Biochemist: The target is a bacterial DUF192 domain-containing protein: MPVIVCATNESKGQVLAPRVRVASSLWARSKGLLGTASLPPEEGLWLKPCRSIHTFFMRFPIDVLFLDGQGRVLSKATVAPWKMSGWKRQAAGALELTAGTLERTHTEIGDRITFSRMED

The starting antibody Fv, numbered sequentially along each chain, is: VH: EVQLVESGGGVVQPGGSLRLSCAASGFTFSKHRMHWVRQAPGKGLEWVSVIFPDGAYKYYADSVKGRFSISRDDSKNSLYLQMNSLRTEDTALYYCAKFLIIIIDMDGKEKVQSSVWGQGTTVTVSS VL: QSVLTQPPSASGTPGQRVTISCSGSSSNILRNSVNWYQQLPGTAPKLLIYSNNNRPSGVPDRFSGSKSGTSASLAISGLQSEDEADYYCAARDNYFQRVFGGGTKLTVL

Folding the sequences together gives this model.
């Protein structure tokens, strides 16, 4: 099983997704969400390192955060299929979430995102 | 000092209801997942429920699903468990707990935050 | 809800090494971390081991944990009389539920 974490917007006290897969290998980052029919609200994908994403061949839109080395939101967007982000020079990673998550959680640029393992 | 104090236990008949409370202090309650765990007399530990920060996600053991409801009031640093349709099998000492959590930074480095359990509150369901 | 399998009891003499087994399945231990709890009589459980083999601050290094496949083990070396307690393994399932073992009563002879 891949590493699973909970992503939280610490600045807003809101859970972004409680079941986020971590993609850190070259293959995992390249695959991303390809082949996935949908992304449930409880799930997400954290790509690290990552400075750019695309949605070519995807079937659904996603919410995307680019995060700096301290987990601060550098940019946010809802990205339709068949799009490409720009190069985010300062990004340390990207967090892909169900579309609508950023609106529901009131996530803004500058907010701090934290990740935690599911503890026992 | 981190502390969890449960209350609201008592004796009820089958089919009755109780509401348990857990008062938290010594940590930022609103940022933490909170759990209920129970222990029937002379028996082992059984996990009951978890609630995530902001109450966004709640999960229950199959044995209590549909009968128990977990909630939190972050302004009062309090955790609750509403127990309905109680059965004799629900007789137990109920613990409020903050489990250990591992924070992972963007470099993959880990920080550990400690676990804390309360002393428990006793629920007896008998006819 | 599944239960992790532990022996109901274990015993040893002071100074010995004792192990307590915990058997689970592909729905819990195989893919998820194992914790161990110590429960002294009349007290709340105390976390003894987390993430299979890590000790929280304040837990002596004579307590160690391991995991292989669907099984986990707690080892106590240099057994002491104060180690007499109930011991529980615990794991998350592949979703959000938690599962405990049935507990092992350790007697120090």
């Amino acid at each position: 099983m891949p590493v699973i974490v909970c992503a939280t917007n610490e600045s807003k006290g809101q859970v972004l997704a409680p079941r986020v897969r971590v993609a850190s290998s070259l293959w995992a980052r390249s695959k991303g969400l390809l082949g996935t029919a949908s992304l449930p609200p409880e799930e997400g994908l954290w790509l690290k390192p990552c400075r750019s994403i695309h949605t070519f061949f995807m079937r659904f839109p996603i919410d995307v955060l680019f995060l700096d080395g301290q987990g601060r939101v550098l940019s946010k967007a809802t990205v339709a299929p068949w799009k490409m982000s720009g190069w985010k020079r300062q990004a340390a990673g990207a967090l892909e979430l169900t579309a609508g998550t950023l609106e529901r959680t009131h996530t803004e640029i500058g907010d701090r995102i934290t990740f935690s393992r599911m503890e026992d | 000092e981190v502390q969890l104090v449960e209350s609201g236990g008592g004796v009820v008949q089958p089919g009755g209801s109780l509401r348990l409370s857990c008062a938290a202090s010594g940590f930022t309650f609103s940022k933490h997942r909170m759990h209920w765990v129970r222990q029937a007399p002379g028996k082992g530990l059984e996990w009951v429920s978890v609630i995530f920060p902001d109450g966004a996600y709640k999960y229950y053991a199959d044995s209590v699903k549909g009968r128990f409801s977990i909630s939190r009031d972050d302004s009062k640093n309090s955790l609750y468990l509403q127990m309905n349709s109680l059965r004799t099998e629900d007789t137990a000492l109920y613990y409020c707990a903050k489990f250990l959590i591992i924070i992972i930074d963007m470099d993959g480095k880990e920080k550990v935050q400690s676990s804390v359990w309360g002393q428990g509150t006793t629920v007896t369901v008998s006819s | 809800q599944s239960v992790l399998t532990q022996p109901p009891s274990a015993s040893g003499t002071p100074g010995q090494r004792v192990t307590i087994s915990c058997s689970g399945s592909s729905s819990n231990i195989l893919r998820n971390s194992v914790n161990w709890y110590q429960q002294l009589p009349g007290t709340a459980p105390k976390l003894l081991i987390y993430s299979n083999n890590n000790r929280p601050s304040g837990v002596p290094d004579r307590f160690s944990g391991s995991k292989s496949g669907t099984s986990a083990s707690l080892a106590i070396s240099g057994l002491q009389s104060e180690d007499e307690a109930d011991y529980y393994c615990a794991a998350r399932d592949n979703y959000f539920q938690r599962v405990f073992g049935g507990g092992t009563k350790l007697t120090v002879l």

Structural biologist: Every structure here, and every gain, loss or lack of change, is computed rather than measured.

Biochemist: What do light-chain S33N and F96Y do?

Structural biologist: They are predicted to be neutral, so the starting design remains the baseline. Light-chain S33 only grazes target D120, while asparagine hydrogen-bonds to target E119. Tyrosine at 96 keeps the packing against target P18 and R19 but loses E42 and M118. The gains and losses may cancel.

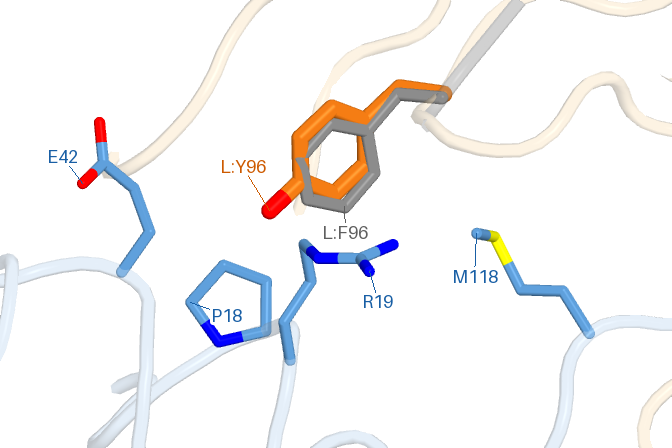
Light-chain F96Y, with the old side chain gray, the new one orange and target P18, R19, E42 and M118 blue. Only one of the repeated predictions is pictured each time, with dashes for its possible hydrogen bonds; only those that persist from model to model count as bonds in the text.

Biochemist: And heavy-chain Y57F with L100P?

Structural biologist: That variant scores below the baseline. Phenylalanine keeps target V15, P18 and E42 and adds P41, while position 100 hardly engages the target either way. Elsewhere, heavy-chain R33 and Y59 lose hydrogen bonds. Proline may strain CDR-H3, but neither mutation is isolated.

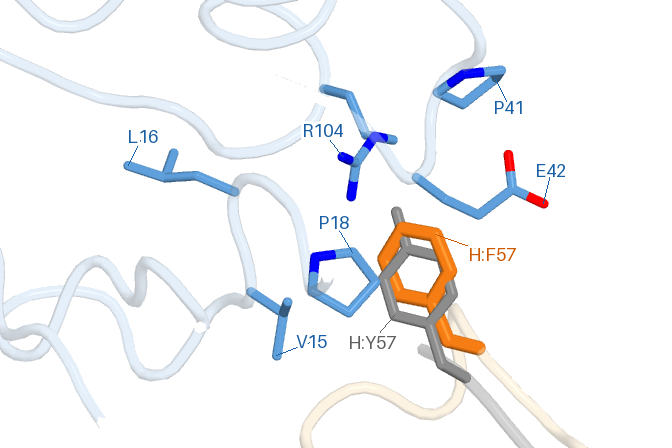
Heavy-chain Y57F near target V15, P18, P41 and E42.

Biochemist: What about heavy-chain Y59W and light-chain R92K?

Structural biologist: They make a poorer predicted binder. Tryptophan lacks tyrosine's hydroxyl and loses the hydrogen bond to target E42, while lysine still rests against target M118. Heavy-chain R33 also releases the target's R117 backbone, so the cause is uncertain.

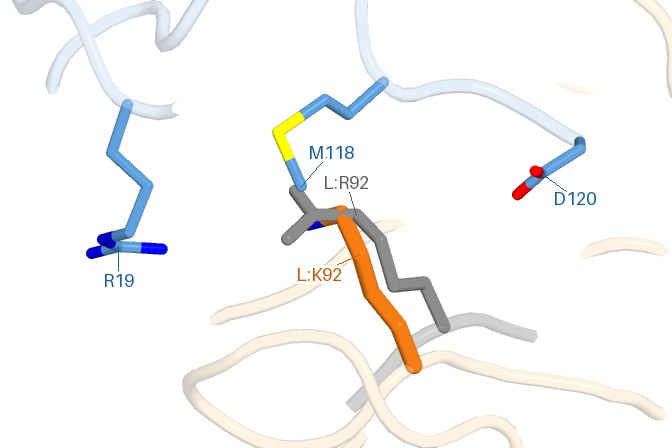
Light-chain R92K beside target R19, M118 and D120.

Biochemist: How do heavy-chain I104F and light-chain Y95E fare?

Structural biologist: They score far below the baseline. Phenylalanine keeps the backbone hydrogen bond to target F115 and extends its packing to P2, V5, F115 and S116. Glutamate trades packing on target R19 and a hydrogen bond to E42 for a salt bridge with R19. These contacts don't explain so large a drop.

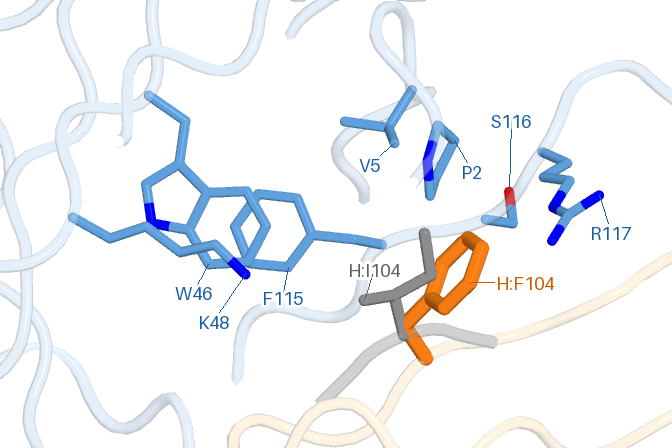
Heavy-chain I104F among target P2, V5, F115, S116 and R117.

Biochemist: And heavy-chain F99I with light-chain R98T?

Structural biologist: This is expected to be a much weaker binder. In the baseline, heavy-chain F99 lies against target E119 and D120, and light-chain R98 forms a salt bridge with D120. The variant cannot be placed reliably, so its contacts are unknown. Removing a positive charge beside this acidic tail plausibly contributes.

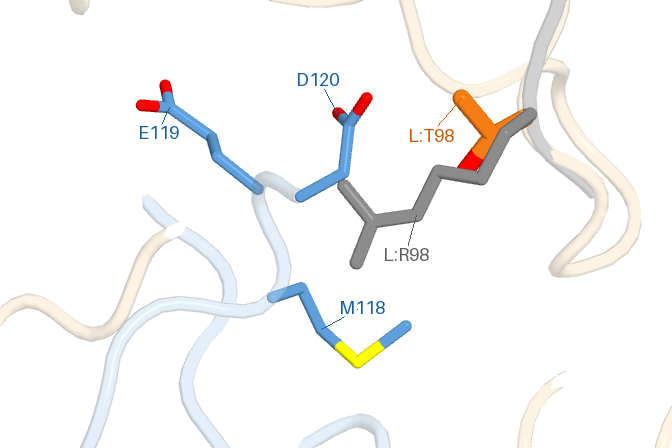
Light-chain R98T with target M118, E119 and D120.

Biochemist: What happens with heavy-chain G108R and light-chain R92G?

Structural biologist: The pair is computed to be unfavorable. Where glycine merely skirts target K48, the new arginine brings a like charge close. Glycine at light-chain 92 gives up the packing on target M118. Repulsion and lost packing could both matter.

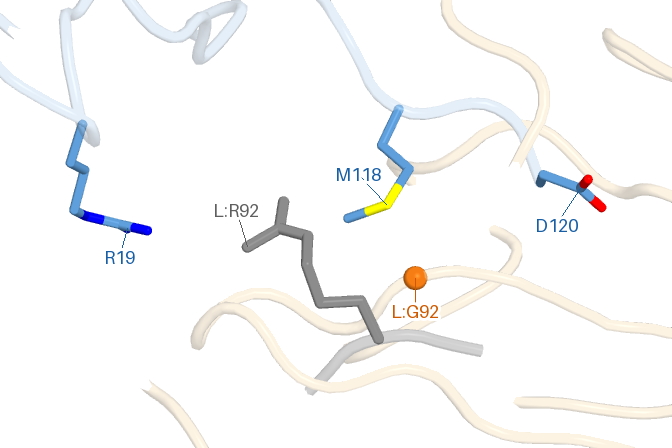
Light-chain R92G near target R19, M118 and D120.

Biochemist: And heavy-chain R33M with L100Y?

Structural biologist: They are predicted to be deleterious. Methionine still touches target M118 but cannot replace arginine's hydrogen bonds to S116 and the R117 backbone. Tyrosine gains packing on target E119 and D120 and a hydrogen bond to E119, apparently without compensating.

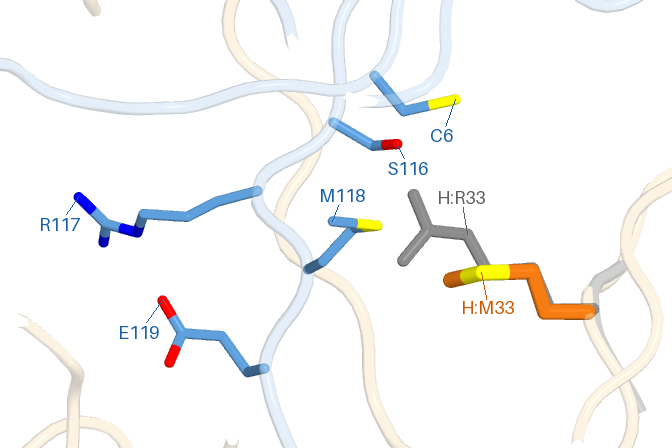
Heavy-chain R33M beside target S116, R117 and M118.

Biochemist: What do heavy-chain P53S and F99L change?

Structural biologist: The variant scores about level with the baseline and is not kept. Serine loosens proline's contact with target V15, which heavy-chain D54 now packs against. Leucine retains target D120 but drops E119, suggesting that position 99 need not be aromatic.

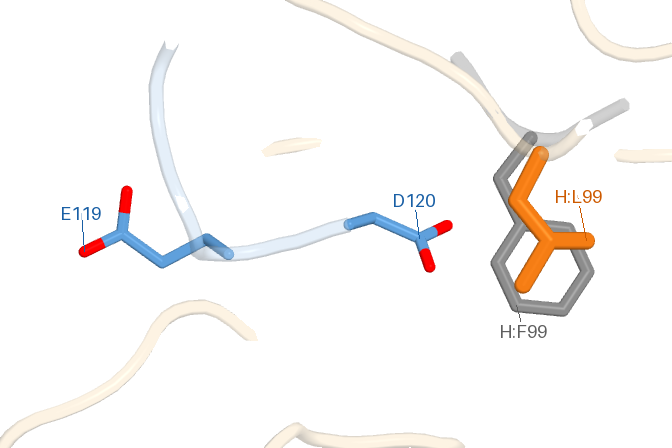
Heavy-chain F99L with target E119 and D120.

Biochemist: How about heavy-chain D54R, I104Y and M106K?

Structural biologist: That is a far poorer predicted binder, with no dependable bound structure. In the baseline, heavy-chain D54 meets target Q14 and V15, I104 pairs with the target's F115 backbone, and M106 nestles among target W46, L67, G69, G71 and A92. Burying lysine's charge in that largely nonpolar patch could be costly, though any of the mutations may contribute.

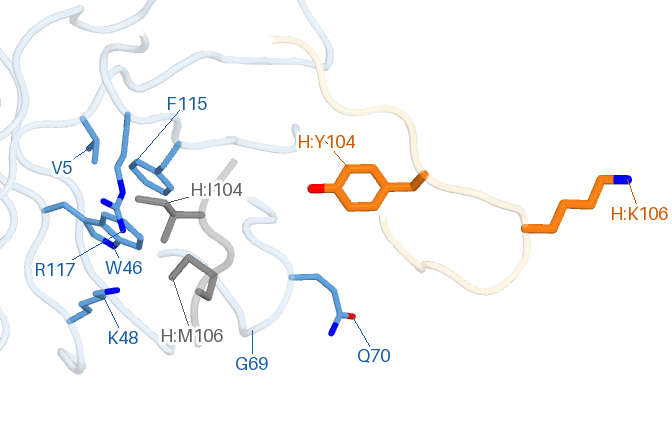
Heavy-chain M106K and I104Y laid onto the earlier design's pose, near target W46, K48, G69 and F115.

Biochemist: And heavy-chain I104Y and M106A with light-chain R31A?

Structural biologist: They score below the baseline. Tyrosine keeps the backbone bond to target F115 and reaches M1 and P2. Alanine at 106 gains a backbone bond to target G69 but loses L67, G71 and A92. Light-chain 31 gives up only a glancing contact with target M1, and heavy-chain E110 loses its salt bridge to target R117. That bridge and the underfilled patch may account for the decline.

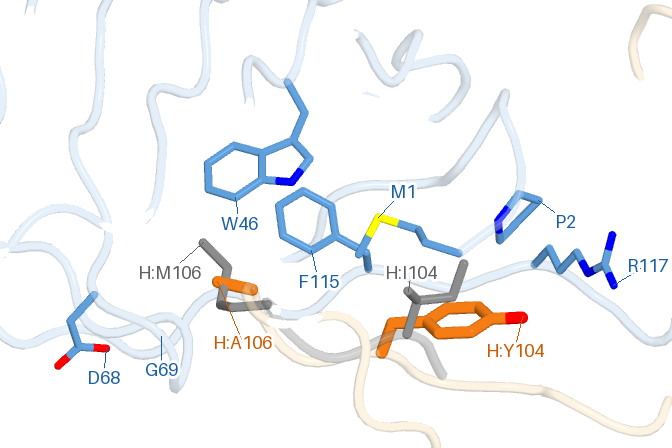
Heavy-chain M106A and I104Y among target M1, P2, W46, G69 and F115.

Biochemist: What about heavy-chain A56Y with Y57F?

Structural biologist: This is a better predicted binder and becomes the baseline. Alanine scarcely reaches target V15, whereas tyrosine lies against target R104, and aromatic rings suit arginine's flat charged group. Phenylalanine again adds target P41, and the gain comes despite heavy-chain Y59 losing its bond to target E42. Since Y57F also appears in a lower-scoring variant, its companion mutation seems to matter.

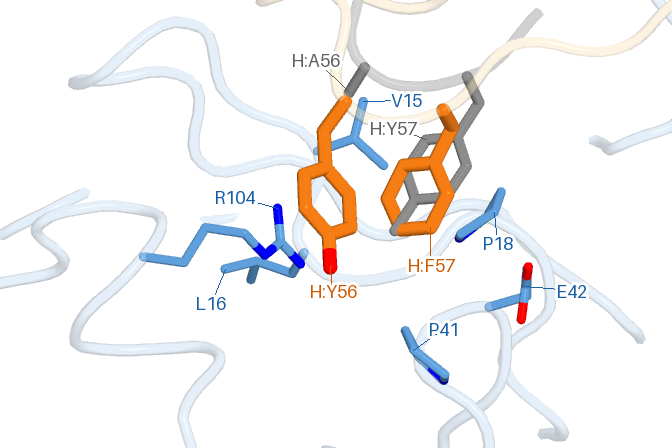
Heavy-chain A56Y and Y57F near target V15, P18, P41, E42 and R104.

Biochemist: From there, what do heavy-chain R33K, D54N and F99R do?

Structural biologist: They are predicted to be neutral and are not carried forward. In this baseline, heavy-chain R33 hydrogen-bonds to target S116 and forms a salt bridge with D120; lysine only bonds to the D120 backbone. Arginine at 99 adds a salt bridge to its packing on target D120, perhaps replacing the lost one. Asparagine keeps target Q14 and gains a hydrogen bond to it.

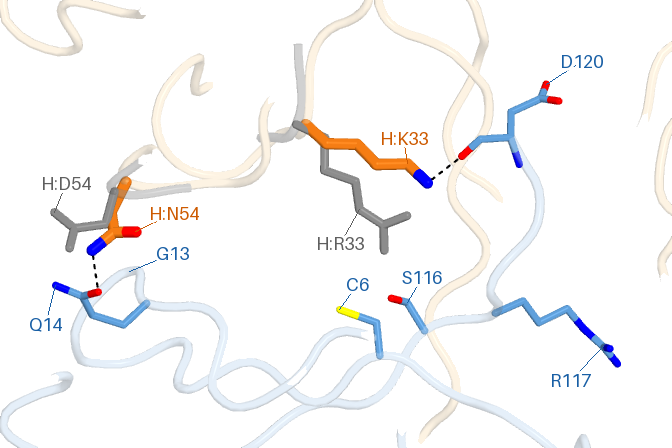
Heavy-chain R33K and D54N with target Q14, S116, R117 and D120.

Biochemist: And heavy-chain D54H, F99N and I102Q?

Structural biologist: Together they are computed to be unfavorable. Histidine adds a bond to the target's G13 backbone, and asparagine still touches target D120. Glutamine bonds to target E119 but gives up isoleucine's packing and backbone pairing with R117, while heavy-chain R33 loses target S116. Disrupted pairing along CDR-H3 is a plausible cause.

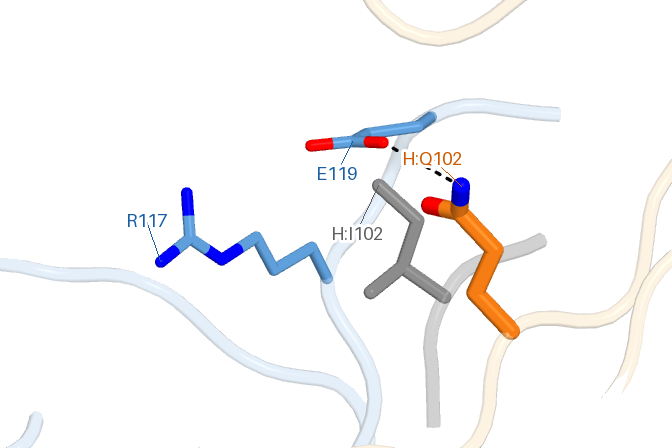
Heavy-chain I102Q beside target R117 and E119.

Biochemist: How do heavy-chain Y56D and light-chain Y95F compare?

Structural biologist: The variant is expected to be a weaker binder than the baseline. Aspartate replaces ring packing on target R104 with a salt bridge, and phenylalanine largely loses tyrosine's contact with target R19. The salt bridge may not repay the cost of shedding water, but the two effects cannot be separated.

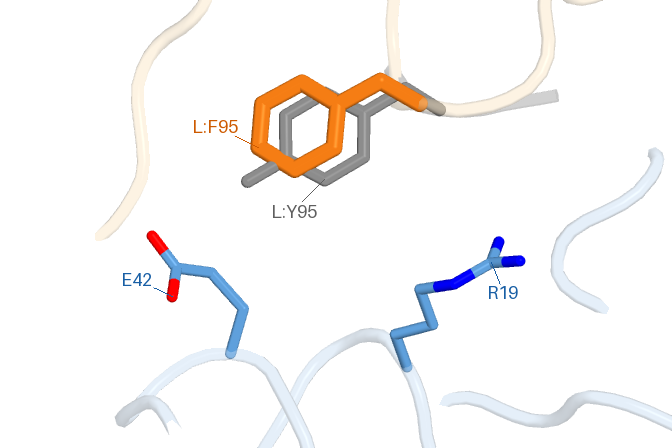
Light-chain Y95F near target R19 and E42.

Biochemist: And heavy-chain F52Y, D54G and I101E?

Structural biologist: They are predicted to be beneficial and are kept. Tyrosine retains target V15 and P18 and adds C6. Glycine exchanges packing on target Q14 for a backbone hydrogen bond with G13, and heavy-chain P53 gains one with target V15. Glycine's flexibility may let CDR-H2 settle against that strand. Position 101 goes from brushing target D120 to no stable contact.

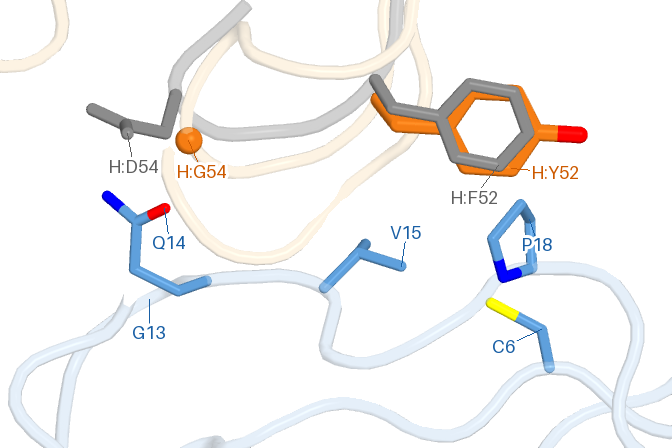
Heavy-chain F52Y and D54G among target C6, G13, Q14, V15 and P18.

Biochemist: Which design is best overall?

Structural biologist: That one, which carries heavy-chain F52Y, D54G, A56Y, Y57F and I101E. It scores far above the start, with a confidently predicted interface: VH: EVQLVESGGGVVQPGGSLRLSCAASGFTFSKHRMHWVRQAPGKGLEWVSVIYPGGYFKYYADSVKGRFSISRDDSKNSLYLQMNSLRTEDTALYYCAKFLEIIIDMDGKEKVQSSVWGQGTTVTVSS VL: QSVLTQPPSASGTPGQRVTISCSGSSSNILRNSVNWYQQLPGTAPKLLIYSNNNRPSGVPDRFSGSKSGTSASLAISGLQSEDEADYYCAARDNYFQRVFGGGTKLTVL

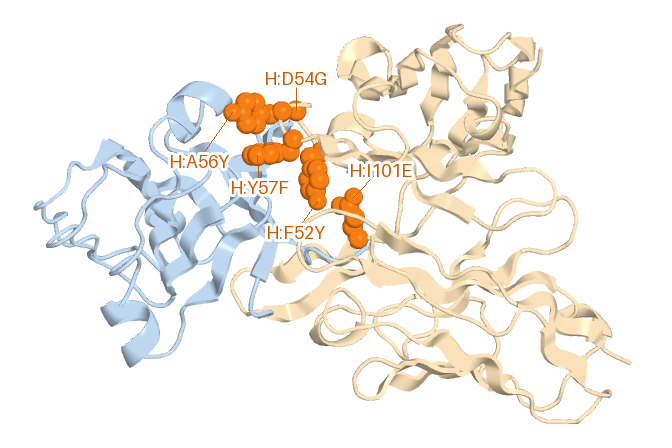
The final complex, with the target pale blue, the binder pale orange and side chains that differ from the start as orange spheres.

Biochemist: So what does this target want from a binder?

Structural biologist: The predictions favor an aromatic CDR-H2: rings at heavy-chain 52, 56 and 57 covering target V15, P18, P41 and R104, with glycine at 54 pairing with the target's backbone. In CDR-H3, they favor isoleucines at heavy-chain 102 and 104 along target F115 to R117, and a long nonpolar side chain at 106 beside target W46.

The target's acidic tail appears to want positive partners, here heavy-chain R33 and light-chain R98, while heavy-chain K31 and E110 pair with target E10 and R117. Light-chain R92 and F96 cover target M118. Heavy-chain 99 tolerates leucine or arginine in the combinations tried.

Because the mutations come in groups, the warnings are inferences. The predictions argue against proline or tyrosine at heavy-chain 100, glutamine at 102, aromatics at 104, lysine or alanine at 106, positive charge near target K48, and replacing light-chain R92, Y95 or R98. They favor fitted packing and backbone pairing over simply adding contacts or salt bridges.